The target is a 4,5-dioxygenase from Bacteriovoracales, possibly a single domain of the enzyme. The site is a largely helical face, mixing charged and hydrophobic side chains, bordered by a strand and the N-terminus. All structures and binding effects here are computed, with none measured in the laboratory.

Target sequence: MKIKYYHFHLYYDPQNINVATKVSEKLSSIFDLEIGRLWNKPVGPHPVGSCQVTVPVELFEKVAAWFLENRNGIDIFIHPITGDNIADHRDYIMWIGKSYKLHTNFFT

The starting binder is a nanobody, numbered sequentially like the target: QVQLQESGGGLVQAGGSLRLSCAVSGILVSKLAMYWYRQAPGKQRELVAIITRRGLILYADSAKGRFTISRDNTKNTVYLQMDNLKPEDTAVYYCNAFIKEDRYWGQGTQVTVSS

A model of the two together, with the target as the first chain:
Amino acid sequence: MKIKYYHFHLYYDPQNINVATKVSEKLSSIFDLEIGRLWNKPVGPHPVGSCQVTVPVELFEKVAAWFLENRNGIDIFIHPITGDNIADHRDYIMWIGKSYKLHTNFFT
Amino acid sequence: QVQLQESGGGLVQAGGSLRLSCAVSGILVSKLAMYWYRQAPGKQRELVAIITRRGLILYADSAKGRFTISRDNTKNTVYLQMDNLKPEDTAVYYCNAFIKEDRYWGQGTQVTVSS
Repeated sequence: MKIKYYHFHLYYDPQNINVATKVSEKLSSIFDLEIGRLWNKPVGPHPVGSCQVTVPVELFEKVAAWFLENRNGIDIFIHPITGDNIADHRDYIMWIGKSYKLHTNFFT
Repeated sequence: QVQLQESGGGLVQAGGSLRLSCAVSGILVSKLAMYWYRQAPGKQRELVAIITRRGLILYADSAKGRFTISRDNTKNTVYLQMDNLKPEDTAVYYCNAFIKEDRYWGQGTQVTVSS
């Protein structure tokens, strides 16, 4: 199974969406990444508000290290994209900060 | 010239412990984010742990609670302490760093956990 790219998800409650916005803006000023909409409520498997960042395999280490130092309290859910959605959200996951229980029923 | 060299691998029974070392030469380890990876036969190389320049740490879920990454600046070495080892931890373990956009890998050290 080959990793095609990674998803990093910024997780935040509604009162912290402005912090998440600033983190995502600083990220985009440093890295050329696809950064999604900042949702202010749960969507899909994500139990809180979230923002998806798509990270190429060659940038994974730099982006992960950047979030460790610059996430400013925003929790980060990281998983690969391999073509197996269930495994990608269950077996190969990483968390920076608090971890959450995903709504994985969306994959079944 | 920058070099990374892993050591400390070997054969250990399930439940045992090993301490891996990544000796760094040619640059101060305090200036690097350092990464541990592992690759089991027939599997893709996977991240185990990160330690940043400022000492912030990420673990893969499979390592969390059992493995500890640390750095000793006086010995210019990064460590991976592996406790409560399981047969599924059997792999070649590699350390990795980026320097000026270039990725550097060590040669790897074999860890084998028997049941």

Initially, the binder's Tyr35, Tyr37, Phe98 and Arg103 surround target Glu61, its Glu101 pairs with target Lys62, and CDR2 covers target Leu68 and Glu69. Each step is compared with the reference, the best design so far.

## Step 1: Positions 35 and 50

With Y35N/I50E applied, binding is presumably much reduced. In the reference, binder Tyr35 lies against target Glu61 and hydrogen-bonds to its backbone, while binder Ile50 touches target Leu68. The variant cannot be placed reliably. Losing the ring or putting a charge beside a leucine could each be responsible.

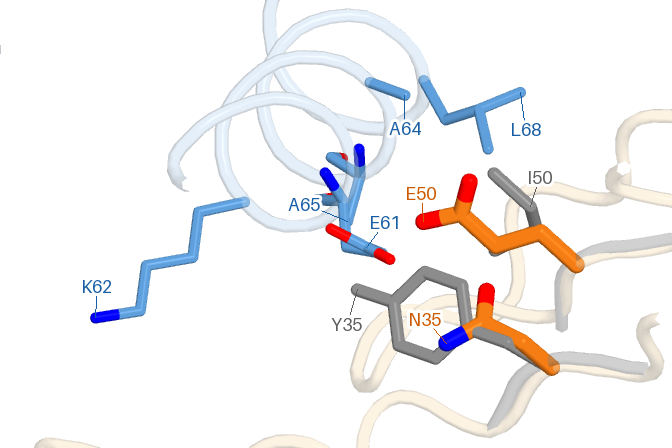
Y35N/I50E on the reference pose near target Glu61 and Leu68, with old side chains gray, new ones orange and target residues blue. Here and below, any dashes link polar atoms that lie close in one sampled model; the text follows the consensus of the predictions, so the two can differ.

## Step 2: Positions 35, 52 and 98

The Y35R/T52K/F98N mutant looks like a long step backward in prediction, with no dependable pose. It removes both binder rings lying against target Glu61, along with Thr52, which hydrogen-bonds to target Glu69. Adding positive charges near those glutamates apparently does not compensate.

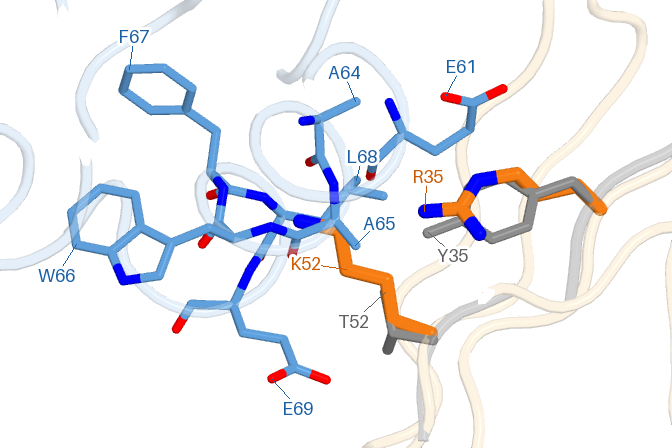
T52K and Y35R on the reference pose, near target Glu61, Ala65 and Glu69.

## Step 3: Positions 59 and 98

If Y59D/F98Y is made, binding is likely to be poorer. Binder Tyr59 only grazes target Met94, while Phe98 rests on target Glu61 and Lys62. The variant's placement is uncertain, so I cannot separate the effects of the new charge and the added hydroxyl.

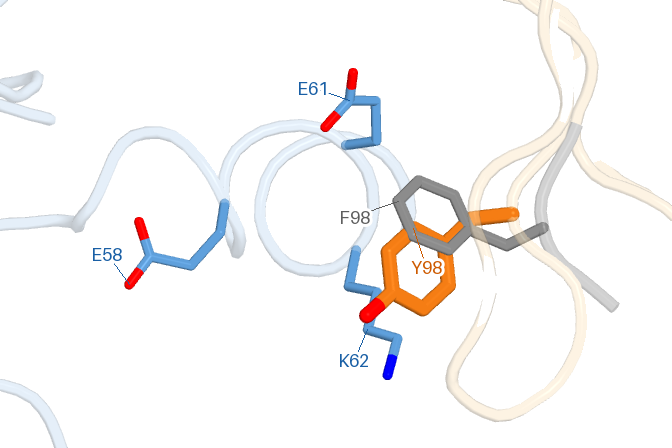
F98Y beside target Glu58, Glu61 and Lys62.

## Step 4: Position 52

With T52L applied, predicted binding falls sharply, and no trustworthy pose emerges. Binder Thr52 in CDR2 fits against target Ala65, Leu68 and Glu69, hydrogen-bonding to the last. Leucine is larger and has no hydroxyl, so it probably forfeits that bond and crowds the helix.

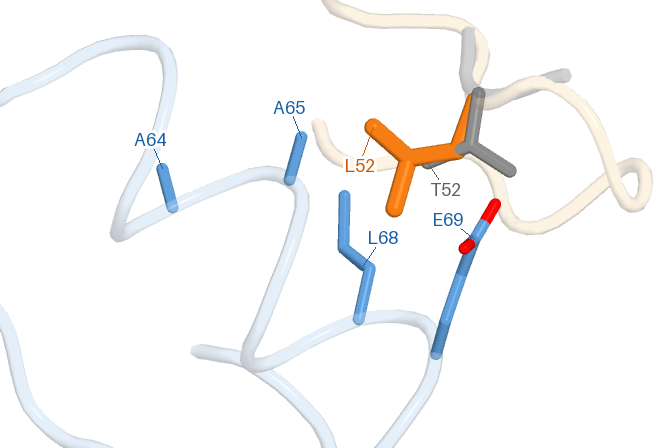
T52L on the reference pose, facing target Ala65, Leu68 and Glu69.

## Step 5: Positions 54, 58 and 98

The R54W/L58F/F98W mutant looks far weaker as modelled. Binder Arg54 meets target Glu69, Leu58 sits among target Leu68, Met94 and Ile96, and Phe98 covers target Glu61 and Lys62. Bulkier rings at all three may be too much, though without a credible pose none can be singled out.

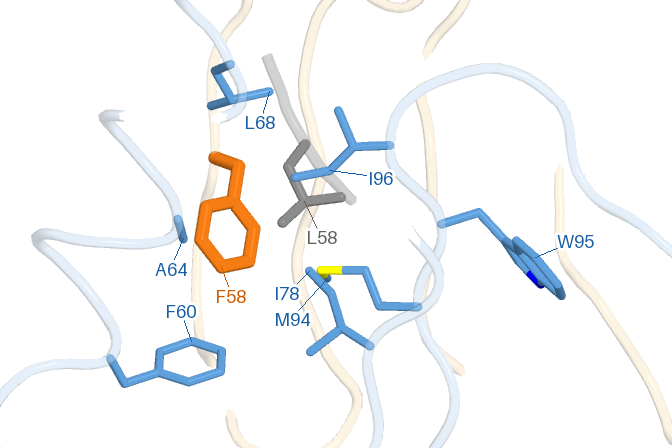
L58F among target Leu68, Met94 and Ile96.

## Step 6: Positions 33, 56 and 58

If A33V/L56F/L58F is made, binding is likely to be much poorer. Binder Ala33 just reaches target Ala65, and both leucines touch target Leu68. All three side chains grow and the pose becomes uncertain, which suggests crowding somewhere along the helix.

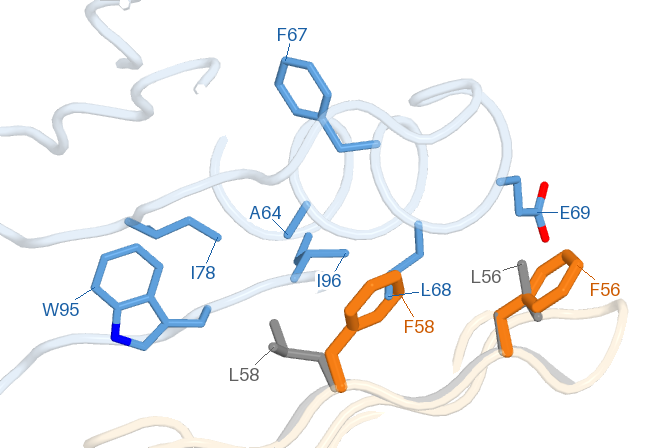
L58F and L56F on the reference pose, near target Leu68, Glu69 and Ile96.

## Step 7: Position 33

With A33I applied, binding is presumably greatly reduced. The light contact between binder Ala33 in CDR1 and target Ala65 might suggest a gap to fill, yet isoleucine alone leaves no reliable pose. There is probably little room for a branched side chain.

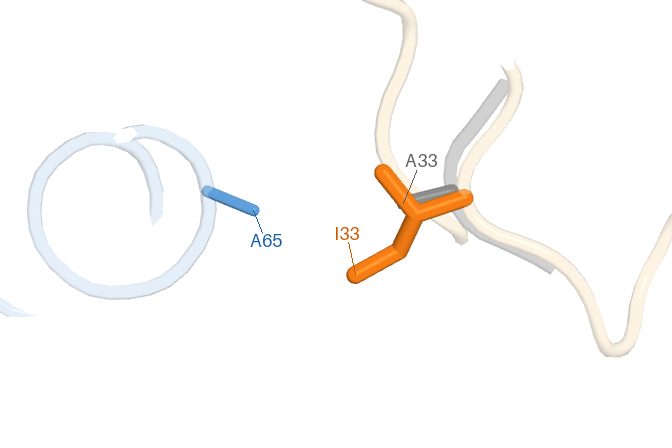
A33I opposite target Ala65.

## Step 8: Positions 54 and 96

The R54K/N96L mutant looks like a large predicted improvement and becomes the reference. Binder Lys54 keeps the contact with target Glu69 and adds a hydrogen bond to it from its own backbone. In CDR3, Leu96 settles against target Glu61, which asparagine only brushed. Binder Arg103 also gains a hydrogen bond to the backbone of target Glu58. Leucine may suit the aliphatic stem of Glu61, but the two substitutions are not tested apart.

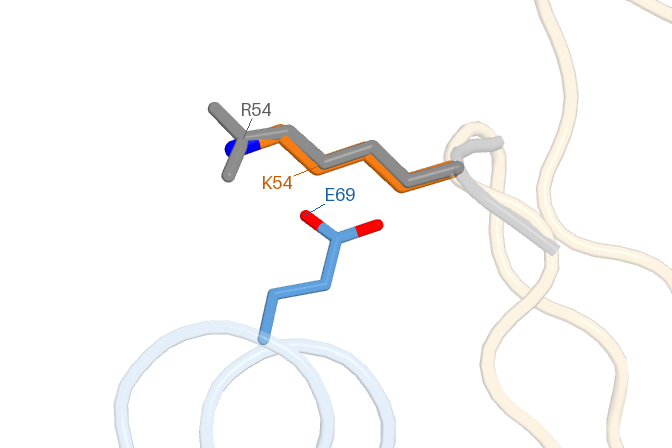
R54K beside target Glu69.

## Step 9: Position 96

If L96F is made, binding is likely to be far poorer. Binder Leu96 shares target Glu61 with several neighbours, and with phenylalanine the complex is no longer well defined. I suspect a rigid ring is too large for this cluster.

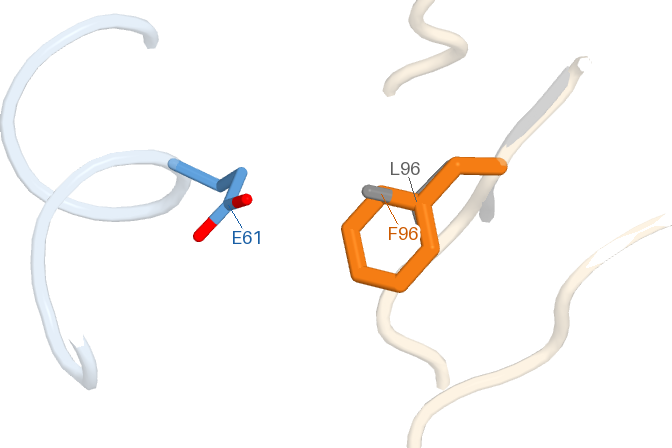
L96F on the reference pose, next to target Glu61.

## Step 10: Positions 100 and 103

With K100D/R103H applied, computed binding drops steeply. Binder Lys100 had a backbone hydrogen bond to target Lys62, whereas Asp100 merely skims target Val57. His103 gives up arginine's salt bridge to target Glu61 and its bond to the Glu58 backbone, meeting target Ile3 and Tyr6 instead. The binder shifts, and its Leu58 leaves target Met94. The new contacts seem a poor exchange.

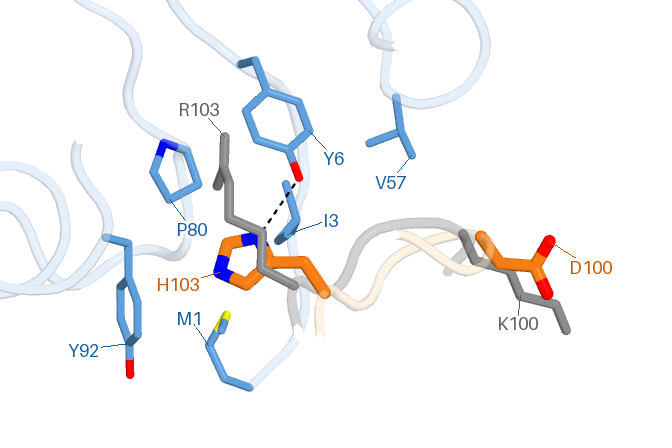
R103H and K100D, with the old binder laid onto the new pose, near target Ile3, Tyr6 and Val57.

## Step 11: Positions 56, 98 and 101

The L56M/F98G/E101K mutant looks like a major setback in the model and has no convincing pose. Binder Leu56 had touched target Leu68 and Glu69. Glycine removes the side chain covering target Lys62, and Lys101 replaces that lysine's salt-bridge partner with a like charge. Those two changes are plausible culprits, though neither is isolated.

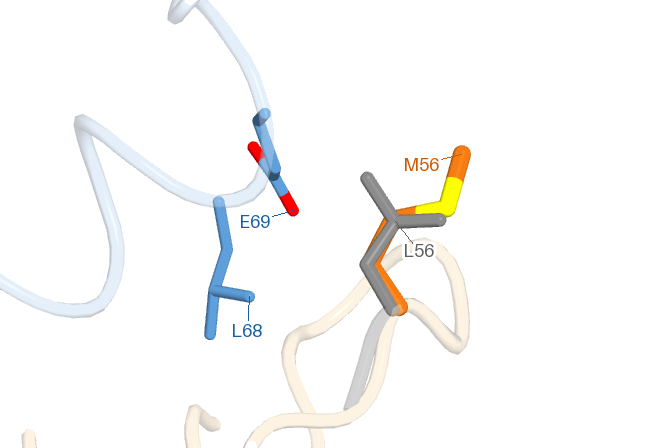
L56M on the reference pose, beside target Leu68 and Glu69.

## Step 12: Position 103

If R103Y is made, binding is likely to be much weaker, and the placement becomes unreliable. Tyrosine cannot reproduce the salt bridge from binder Arg103 to target Glu61, and may also miss the target's Glu58 backbone. Together with step 10, this argues for a long, positive side chain.

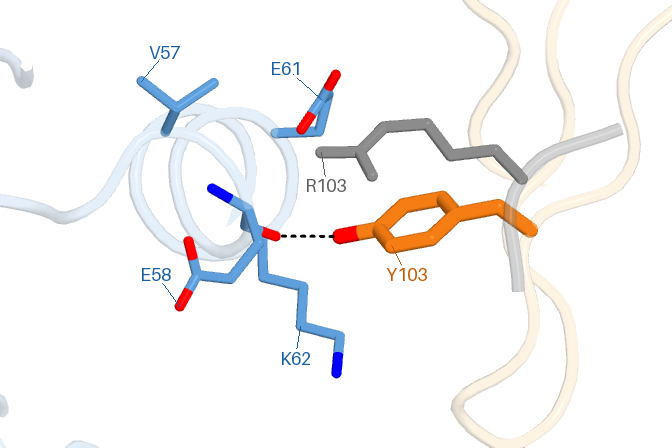
R103Y near target Glu58, Glu61 and Lys62.

## Step 13: Position 35

With Y35F applied, binding is presumably enhanced, and this becomes the reference. Binder Phe35 still lies against target Glu61 but loses the hydrogen bond to its backbone, while framework Gln44 gains one to the backbone of target Met1. The hydroxyl appears dispensable, perhaps because its bond does not repay the cost of burying a polar group.

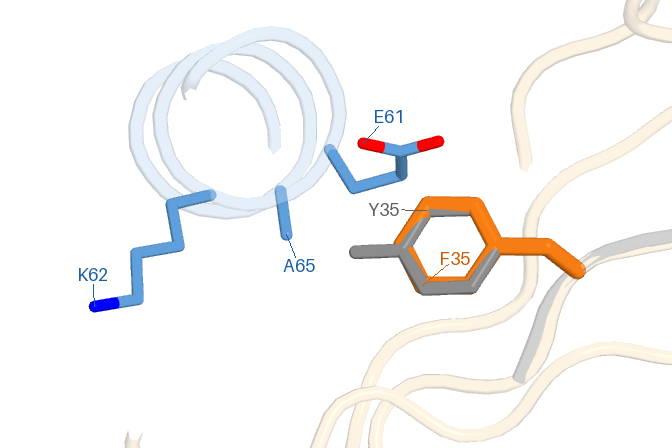
Y35F against target Glu61, Lys62 and Ala65.

## Step 14: Position 56

Honestly, the L56H mutant looks like a wash in prediction, so Leu56 stays. Histidine touches target Leu68 and Glu69 just as the binder's leucine does. This half-greasy, half-charged patch seems to accept either.

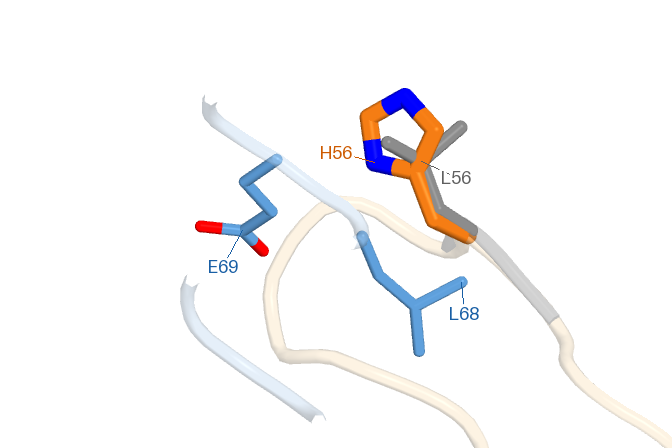
L56H beside target Leu68 and Glu69.

## Step 15: Positions 53, 58 and 98

If R53S/L58Y/F98L is made, binding is likely to be better, and all three are carried forward. Binder Ser53, like the arginine, hardly reaches target Glu69. Tyr58 keeps target Leu68 and Met94 but drops Ile96, and Leu98 takes over the contacts with target Glu61 and Lys62. Binder Gln44 loses its contact with target Lys2 and its bond to Ile3, and binder Asp61 loses a backbone bond to target Ile93. These contacts do not explain the gain.

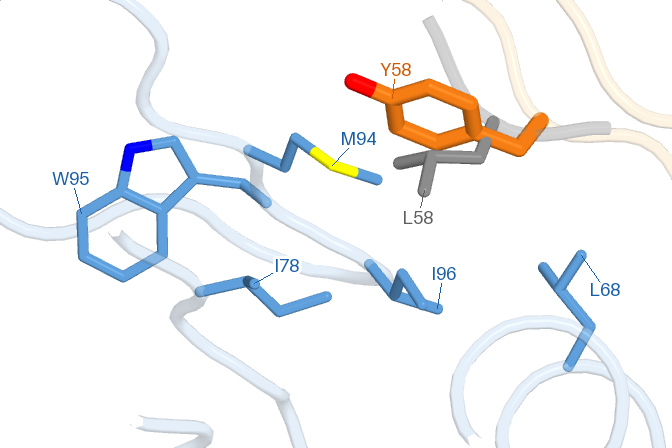
L58Y among target Leu68, Met94 and Ile96.

## Step 16: Positions 35, 57 and 58

With F35Y/I57P/Y58L applied, binding is presumably reduced. The binder's Tyr35 recovers its bond to the target Glu61 backbone, and its Leu58 regains target Ile96. Pro57, like isoleucine, only skims target Leu68. Binder Lys100 and Arg103 regain hydrogen bonds, while Gln44 slips off target Met1. Restored contacts are not enough: the decline fits the preference for Phe35 in step 13, though proline's backbone constraint or the loss of Tyr58 may contribute.

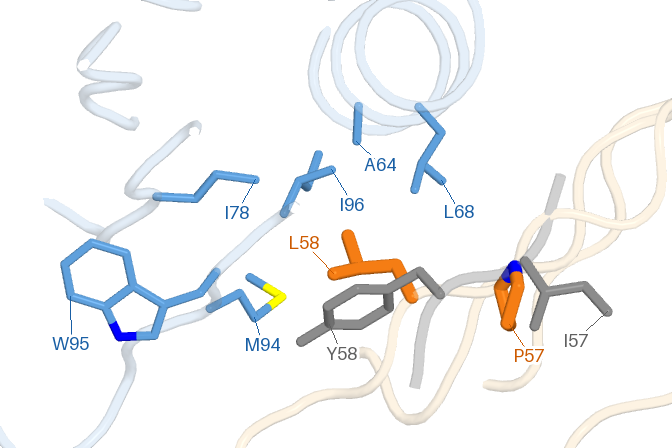
Y58L and I57P near target Leu68, Met94 and Ile96.

## Step 17: Position 33

The A33S mutant looks about level in the model and is not kept. Binder Ser33 makes the same faint contact with target Ala65 as alanine. Given the result with isoleucine, size seems to matter more here than polarity.

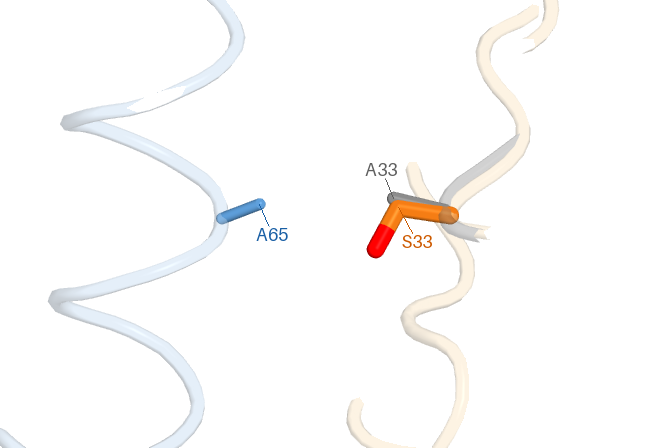
A33S opposite target Ala65.

## Step 18: Position 35

If F35H is made, binding is likely to be far poorer, with no secure pose. Histidine offers a smaller, polar ring where binder Phe35 lies against target Glu61. Aromaticity alone appears insufficient, and the position probably needs a broad nonpolar face.

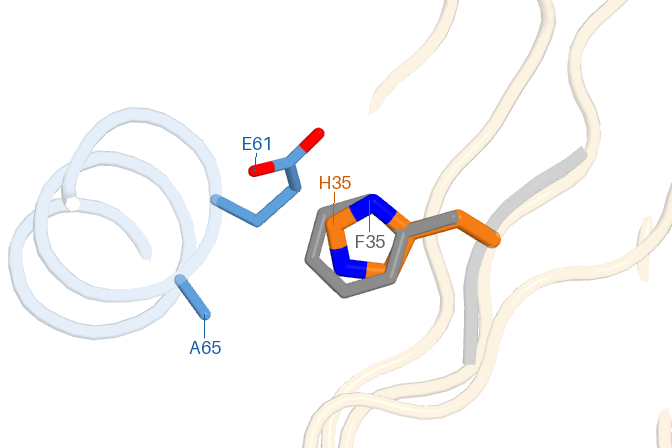
F35H on the reference pose, near target Glu61 and Ala65.

## What the target wants

The best design is the reference from step 15, carrying Y35F/R53S/R54K/L58Y/N96L/F98L. It has a confidently modelled interface and is predicted to bind far better than the start.

Final sequence: QVQLQESGGGLVQAGGSLRLSCAVSGILVSKLAMFWYRQAPGKQRELVAIITSKGLIYYADSAKGRFTISRDNTKNTVYLQMDNLKPEDTAVYYCLALIKEDRYWGQGTQVTVSS

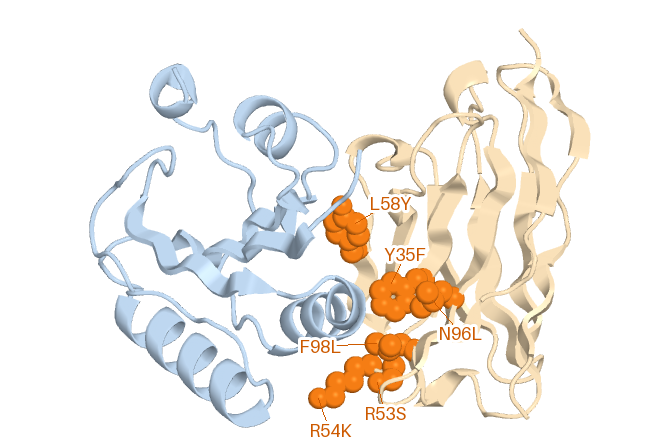
The final complex, with the target pale blue, the binder pale orange and side chains that differ from the start as orange spheres.

Around target Glu61 and Lys62, the predictions favor nonpolar cover combined with matched charges. On the binder, that means Phe35 and Leu98 for cover, Tyr37 hydrogen-bonding to Glu61, and salt bridges from Arg103 to Glu61 and from Glu101 to Lys62. Leucine is preferred to phenylalanine at binder position 96.

Along target Ala65, Leu68 and Glu69, they favor a small binder residue at 33, the hydrogen-bonding Thr52, and either leucine or histidine at 56. Binder Leu47, Ile50 and Tyr58 cover the hydrophobic patch of target Phe60, Leu68 and Met94. Ser53, Lys54, Tyr58 and Leu98 enter only in combinations, as does Leu96, so their individual benefits remain unknown.

The predictions disfavor large hydrophobic side chains at binder positions 33 and 52, a small polar ring at 35, and giving up Arg103. They also warn against judging by contacts alone, since a design can shed a hydrogen bond and still come out ahead.